Antibody substitutions against flagellar protein FlgN

This largely helical site on FlgN from Rhodospirillaceae mixes exposed hydrophobic side chains with acidic and basic ones. An antibody has to cover the greasy surface while giving partners to any charges it cuts off from water. All structures and binding effects here are computed predictions, and none was measured.

Target sequence, possibly a single domain: MEQRKIAEAFVESMSQLMEILQMETDILNTQIYEGIDTLQARKVQLTKCYLEAQNKMQASPDVITCLNDIERADLRVLYKKFRNTLSENMLTLRGSYDATDRVVNLVIEAVKKQRGVTKKNIEAFAARPQGYAAYSAPESANAALNTQT

Starting Fv: VH: EVQLQESGPSLVKPSQTLSLTCSVTGDSITRRVWSWIRKFPGNKLEYMGYITPNGNTNYHPSLKSRISITRDTSKNQHYLQLSSVTTEDTATYYCANYSPDYWGEGTLVTVSA VL: DIVLTQSPATLSVTPGDSVSLSCRASQSVLFALHWYQQKSHESPRLLIKYATTLESGIPSRFSGSGSGTDFTLSINSVETEDFGMYFCQQFYRGEVTFGGGTKLEIK

Predicted structure:
């Protein structure tokens, strides 16, 4: 019961984070950035939820062994989708960060002649890598999930 | 504060081209996605299309053969042209941003002989 | 094309009632969905963005829920100024469509 709830929270947090990453990737690919601040705030909150669920999985290594073969297979499929979503999001973010950095530099040069706007204020809008290695499943789950990270 | 105002004719004859202007104040039109939306009699909304900061357009598939959205950055205006209109194009026309969360007041355009 | 189906078409209520309005997408739009209110003789007003985020200045009696294909706008204790049309709008991958609307009217 307790172990099953830990697995359920991990699945739910992974699913929710995967949705926000897909949304962010789609926004970046369309280059229609309206609402990106709202998504970044939601991404931060969902990332915290995922890391908490991941830590509970790490602290409870028996969770995976308590799942039946069907549940483990479903979790493996979900985790593979999650890892792929992370990879695609990271690639898209790097492309958009490079383009945004060019715009930030152009704006900074223009504003230097008028006012003193810092590059840091503009970069807060830009998406940054958040340690995607930390999104990997706990060590106790990695072997069971047969990950290739 | 961003403000949008539609202008253009209120009456257009069938087969003519409907042309509307959206005047934008409080922001540069090169910084946002701008759209045209219409509301038919019967309270149905149709997102007609939009133009992006880099000048790319996206149009509702049913309008693609008849619609054009353009802009003039020096006047801070964007435009709707809808060709070969029929009475079914009678609607209140709004200009807006992408989301949209900024809307013009709307202008009623009647297509009739 | 992504079709948004709103139900019911009309919802008759007494002020003080709590209501839920449904929007169903023909395919997943994740949470690329906004909710709008339009009162008579006014331009539409954004209420909820990205399925669940309340727009600044909108009363807290409004809330949004759902993702994927099933979305709900909830109004807790309807007030007299809430009557009018409600629309959902999706913008998944830059393809923007509106739902057919729900009319919220006084019983």
């Amino acid at each position: 019961m307790e172990q099953r709830k830990i697995a359920e929270a991990f699945v739910e947090s992974m699913s929710q984070l995967m949705e926000i990453l897909q949304m962010e990737t789609d926004i970046l690919n369309t280059q229609i950035y309206e609402g990106i601040d709202t998504l970044q705030a939601r991404k931060v909150q969902l990332t915290k939820c995922y890391l908490e669920a991941q830590n509970k999985m790490q602290a409870s290594p028996d969770v995976i062994t308590c799942l039946n073969d069907i549940e483990r297979a479903d979790l493996r499929v979900l985790y593979k989708k999650f890892r792929n979503t992370l990879s695609e999001n990271m690639l898209t973010l790097r492309g958009s960060y490079d383009a945004t950095d060019r715009v930030v530099n152009l704006v900074i040069e223009a504003v230097k002649k008028q006012r003193g706007v810092t590059k840091k204020n503009i970069e807060a809008f830009a998406a940054r890598p958040q340690g995607y290695a930390a999104y990997s499943a706990p060590e106790s789950a990695n072997a069971a999930l047969n990950t290739q990270t | 504060e961003v403000q949008l105002q539609e202008s253009g004719p209120s009456l257009v004859k069938p087969s003519q081209t409907l042309s509307l202007t959206c005047s934008v104040t409080g922001d540069s039109i090169t910084r946002r996605v701008w759209s045209w939306i219409r509301k038919f009699p019967g309270n149905k909304l149709e997102y007609m299309g939009y133009i992006t900061p880099n000048g790319n357009t996206n149009y509702h598939p049913s309008l693609k053969s008849r619609i054009s959205i353009t802009r003039d950055t020096s006047k801070n205006q964007h435009y709707l042209q809808l060709s070969s209109v029929t009475t079914e194009d009678t609607a209140t026309y709004y200009c807006a941003n992408y989301s949209p969360d900024y809307w013009g007041e709307g202008t009623l355009v009647t297509v009739s002989a | 094309d992504i079709v948004l189906t709103q139900s019911p078409a009309t919802l008759s209520v007494t002020p003080g009632d709590s209501v839920s309005l449904s929007c169903r997408a023909s395919q997943s739009v994740l949470f690329a969905l906004h909710w709008y209110q339009q009162k008579s003789h006014e331009s539409p007003r954004l209420l909820i963005k990205y399925a669940t985020t309340l727009e600044s200045g909108i009363p807290s009696r409004f809330s949004g829920s759902g993702s994927g294909t099933d979305f709900t706008l909830s109004i807790n204790s309807v007030e007299t100024e809430d009557f009018g049309m409600y629309f959902c709008q999706q913008f998944y991958r830059g393809e923007v469509t509106f739902g057919g609307g729900t009319k919220l009217e006084i019983k």

Numbering is sequential along each chain. Antibody residues are marked VH or VL, and all others belong to FlgN. Initially, VL meets Met23, Leu39, Arg42 and their neighbours, while VH meets the loop residues Ile32 and Glu34. Each step is compared with the template, the best design so far.

Step 1. VH Asn58Tyr and VL Val29Ile together make binding more likely, by the model, and both enter the template. VH position 58, in CDR-H2, has no lasting target contact before or after, and CDR-L1 loses only the faint touch of VL Val29 on Met23. The contacts do not explain the gain.

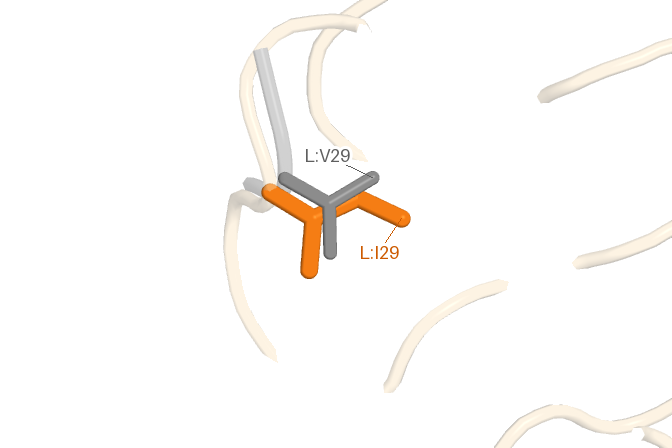
VL Val29Ile, with the old side chain gray and the new one orange; target residues, blue in close-ups, are too distant to appear here. Each close-up shows one of several predicted models, with close polar atoms joined by dashes; the text goes by what most predictions agree on, which may be fewer bonds.

Step 2. With VH Asn54Asp, Tyr98Phe and Ser99Pro, the model finds binding far less likely and cannot place the antibody reliably. In the template, VH Asn54 hydrogen-bonds to Gln31, VH Tyr98 lies against Ile32 and Glu34, and CDR-H3 bonds to Glu34 through its backbone and the VH Ser99 hydroxyl. Proline has neither a hydroxyl nor a backbone NH, which could matter, but no substitution is isolated. The template stays.

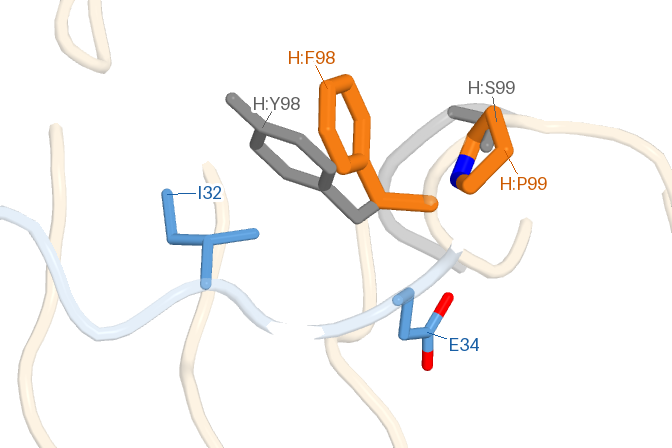
VH Tyr98Phe and Ser99Pro with target Ile32 and Glu34.

Step 3. VL Phe31Leu gives a design that is more likely to bind, by the model, and is carried forward. The CDR-L1 phenylalanine reaches Glu19, Ile20, Met23, Leu39 and Arg42, whereas leucine keeps only Glu19, Ile20 and Met23. A smaller aliphatic side chain may fit this helix surface more comfortably than a rigid ring, even though it covers less.

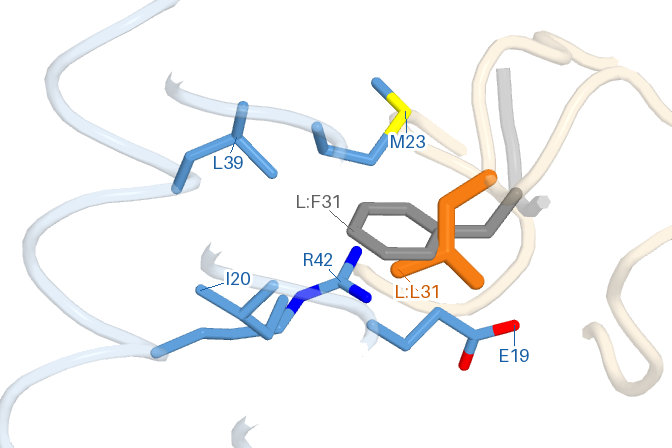
VL Phe31Leu with target Glu19, Ile20, Met23, Leu39 and Arg42.

Step 4. VL Lys49Gln leaves the predicted likelihood of binding about the same and is not kept. The framework lysine hydrogen-bonds to Thr38 and, through its backbone, to Arg42, while glutamine simply rests against Thr38. Those bonds and the positive charge appear dispensable.

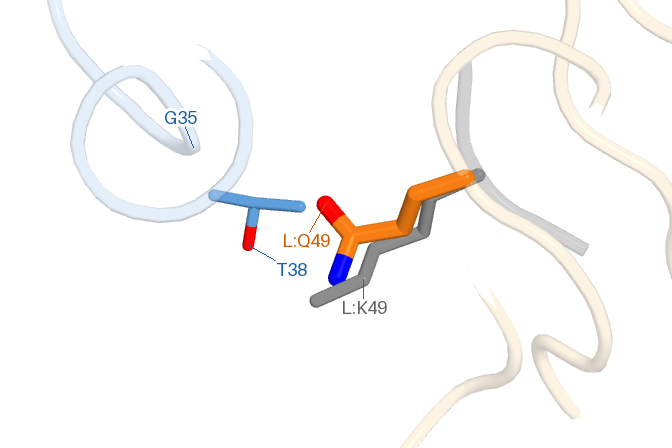
VL Lys49Gln with target Gly35 and Thr38.

Step 5. Pairing VH Arg32His with VL Thr53Val makes binding less likely in the model, so both are dropped. Valine keeps the CDR-L2 contact with Thr38 but has no hydroxyl to bond with Arg42, and the backbone bond from VL Tyr50 to Arg42 also goes. In CDR-H1, histidine loses the arginine's slight contact with Glu34. Poorer pairing of Arg42 is a plausible cause, though either substitution may contribute.

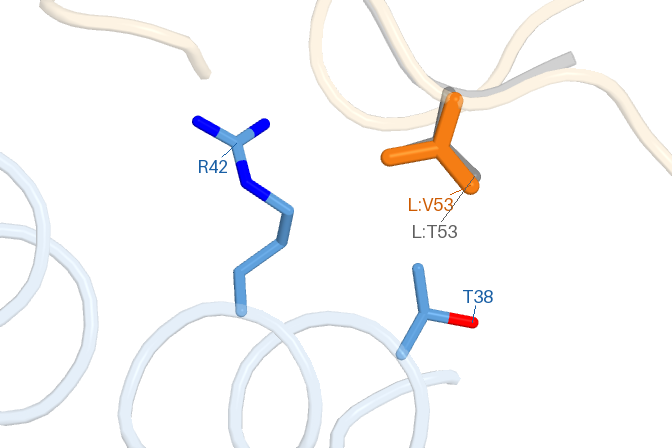
VL Thr53Val with target Thr38 and Arg42.

Step 6. VL Thr52Asp is less likely to bind, by the model, and the template stands. A hydrogen bond from CDR-L2 to Arg42 becomes a salt bridge, but other contacts shift. VL Tyr50 loses its bond to the Gly35 backbone. At Asp26, VL Arg93 trades close packing for a backbone bond, and VL Tyr92 moves in. The salt bridge may not repay this rearrangement or the cost of stripping water from a carboxylate.

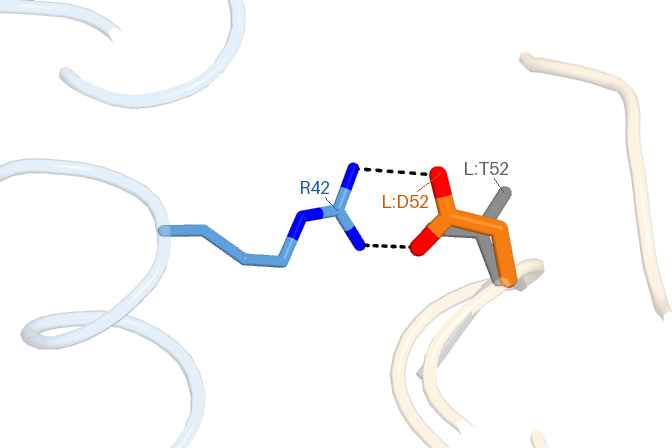
VL Thr52Asp with target Arg42, the old binder laid onto the new pose.

Step 7. VL Leu30Ser, Ala32Pro and Gly94Val make predicted binding far less likely, and none is kept. The model settles on no dependable arrangement. In the template, VL Leu30 covers Gln22 and Met23, VL Ala32 also meets Met23, and VL Gly94 in CDR-L3 grazes Thr30. Serine offers less hydrophobic cover, and adding proline or removing glycine restricts a loop's backbone, so several causes are possible.

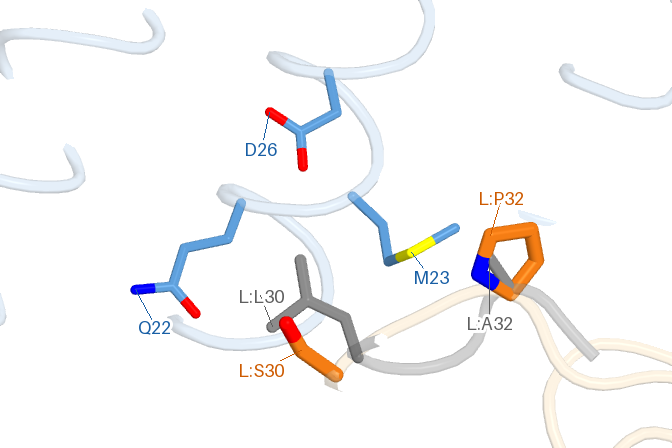
VL Leu30Ser and Ala32Pro with target Gln22, Met23 and Asp26, the variant laid onto the earlier design's pose.

Step 8. The model rates VH Arg31Ser with VH Asp101Glu about as likely to bind as the template, which is retained. Neither position, in CDR-H1 and CDR-H3 respectively, holds a stable target contact before or after, consistent with the neutral result.

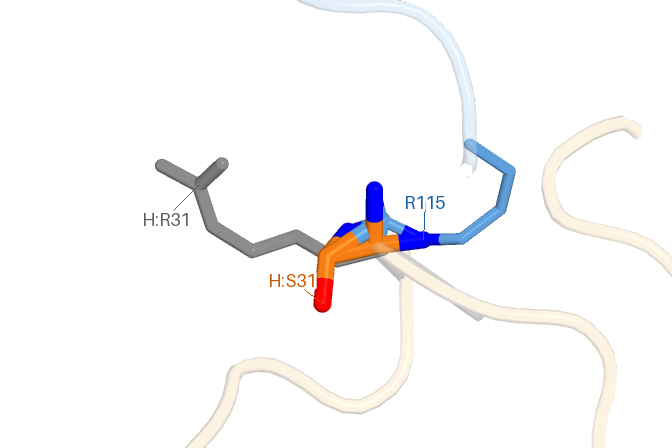
VH Arg31Ser with target Arg115.

Step 9. Combining VH Arg32His, VL Leu30Phe and VL Tyr50Ala yields a design far less likely to bind, by the model, and it is discarded. Its placement is too uncertain to assign contacts. The template's VL Tyr50 spans Met23, Ile27, Gly35, Thr38 and Leu39 and bonds to the Gly35 backbone, which alanine's methyl cannot reproduce. That loss is the leading suspect, although the substitutions beside Glu34 and Met23 may share the blame.

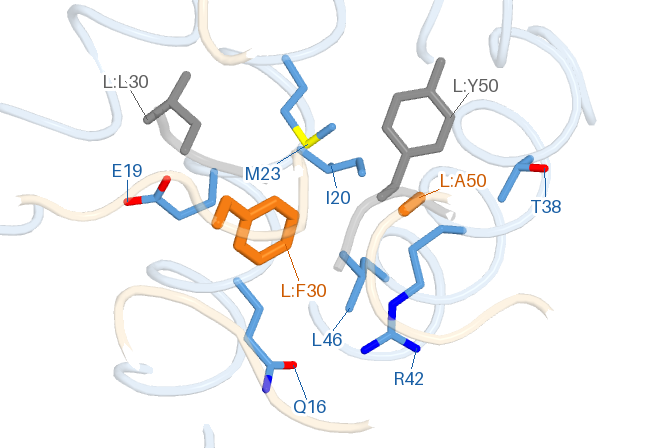
VL Tyr50Ala and Leu30Phe with target Gln16, Glu19, Ile20, Met23, Thr38, Arg42 and Leu46.

Step 10. After VH Val33Ser, VH Tyr50Leu and VL Tyr92Asn, binding is predicted to be far less likely, and the template is unchanged. No trustworthy complex emerges. VH Val33 in CDR-H1 and VH Tyr50 in CDR-H2 both press against Ile32, while VL Tyr92 only brushes Asp26. Shrinking both VH side chains probably uncovers the isoleucine, though their effects are not separated from the VL change.

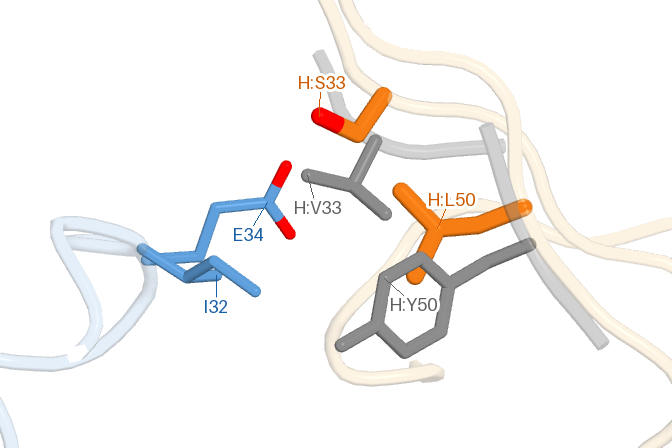
VH Val33Ser and Tyr50Leu with target Ile32 and Glu34, the variant laid onto the earlier design's pose.

Step 11. VL Leu30Trp with VL Thr52Asp lowers the modelled likelihood of binding, and neither is adopted. Tryptophan adds Met18 and Glu19 to the leucine's contacts, and VL Tyr92 reaches Met23. The Arg42 salt bridge and the shifts of step 6 recur, and VL Tyr50 also leaves Ile27. The larger ring does not rescue the aspartate, but its own effect is unknown.

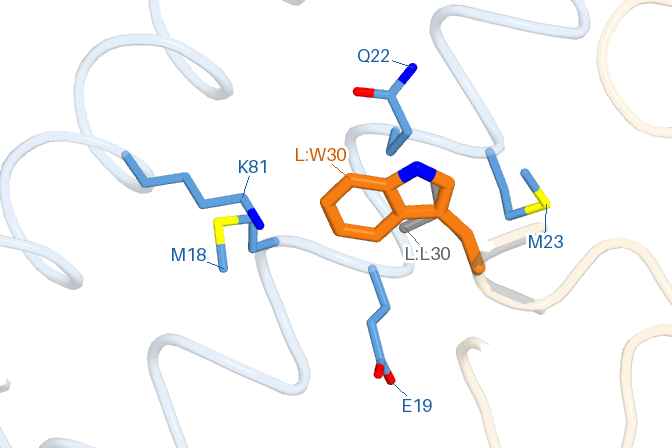
VL Leu30Trp with target Met18, Glu19, Gln22, Met23 and Lys81, the old binder laid onto the new pose.

Step 12. VH Ser99Ala is neither clearly more nor less likely to bind, by the model, so serine stays. In this comparison both residues only skim Glu34. The hydroxyl seems unnecessary, suggesting that its loss alone does not account for step 2.

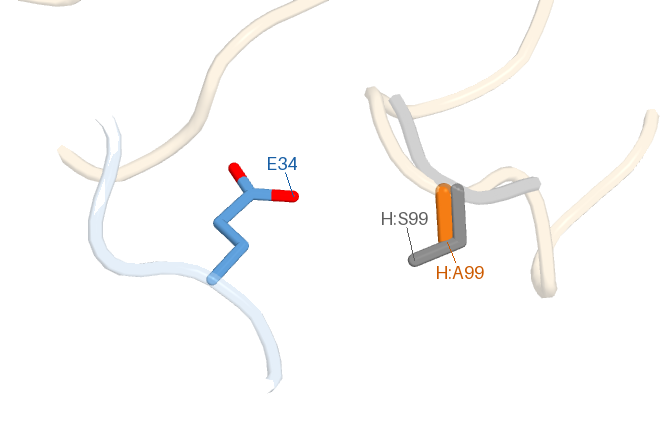
VH Ser99Ala with target Glu34.

Step 13. VH Arg31Ser, VL Arg93Lys and VL Glu95Lys make the design more likely to bind, by the model, and all join the template. VL Arg93 lies against Asp26 and forms a salt bridge, whereas lysine bonds to it through the backbone. VL Tyr92 gains contact with Asp26, and VL Tyr50 loses Ile27. The other substituted positions make no persistent contact. Since VH Arg31Ser was part of a neutral pair in step 8, CDR-L3 is the likelier source, perhaps because its more positive charge suits the acidic Asp26.

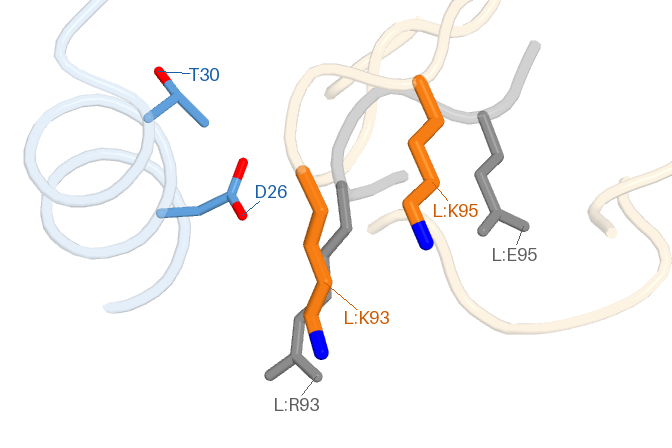
VL Arg93Lys and Glu95Lys with target Asp26 and Thr30.

Step 14. VL Thr52Asn makes no appreciable difference to the predicted likelihood of binding, and threonine is retained. Both side chains hydrogen-bond to Arg42. Asparagine resembles aspartate in shape, so the setback in step 6 probably reflects charge more than size.

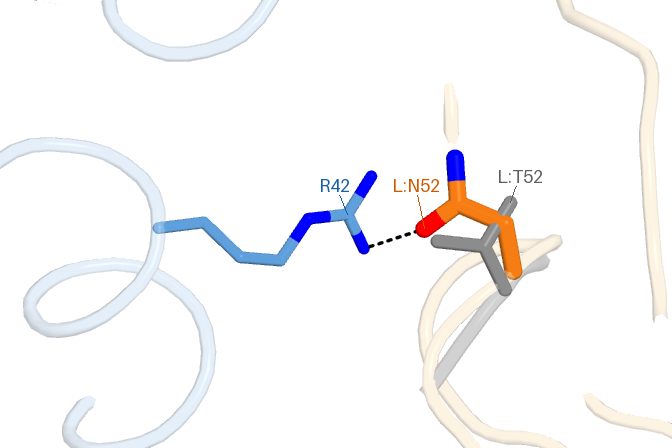
VL Thr52Asn with target Arg42.

The best design comes from step 13 and carries VH Arg31Ser and Asn58Tyr with VL Val29Ile, Phe31Leu, Arg93Lys and Glu95Lys. By the model, it is far more likely to bind than the start, and its interface is predicted with confidence.

Final Fv: VH: EVQLQESGPSLVKPSQTLSLTCSVTGDSITSRVWSWIRKFPGNKLEYMGYITPNGNTYYHPSLKSRISITRDTSKNQHYLQLSSVTTEDTATYYCANYSPDYWGEGTLVTVSA VL: DIVLTQSPATLSVTPGDSVSLSCRASQSILLALHWYQQKSHESPRLLIKYATTLESGIPSRFSGSGSGTDFTLSINSVETEDFGMYFCQQFYKGKVTFGGGTKLEIK

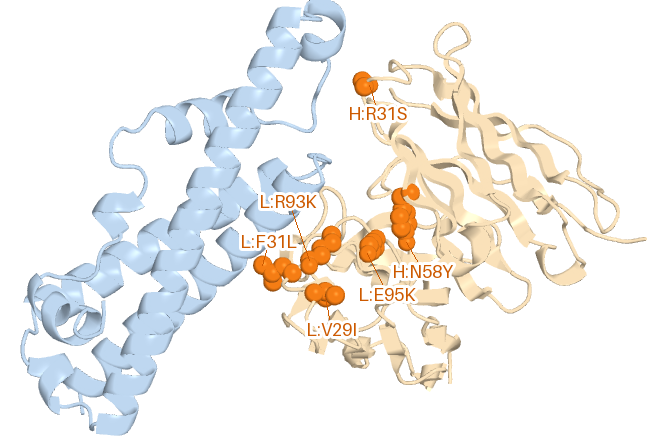
The final complex, with FlgN pale blue, the antibody pale orange and side chains that differ from the start as orange spheres.

The predictions favor hydrophobic cover in two places. Around Met23, VL Leu30, Leu31, Ala32 and Tyr50 supply it, with leucine preferred to phenylalanine at VL 31. Around Ile32, it comes from VH Val33, Tyr50 and Tyr98. Apart from VL 31, support for these positions rests on contacts and combined substitutions.

Among the charged residues, Arg42 appears best served by neutral hydrogen-bonding partners: threonine or asparagine at VL 52, and probably threonine at VL 53. In the final complex, Glu34 pairs with VH Arg32, VH Asn97 and the CDR-H3 backbone, although VH Asp101 places a like charge nearby. Asp26 meets VL Tyr92 and the backbone of VL Lys93 in a more positive CDR-L3.

The predictions argue against aspartate at VL 52 and suggest caution with prolines in the contacting loops or smaller replacements for either chain's Tyr50. An added salt bridge or a wider footprint does not by itself improve predicted binding at this site.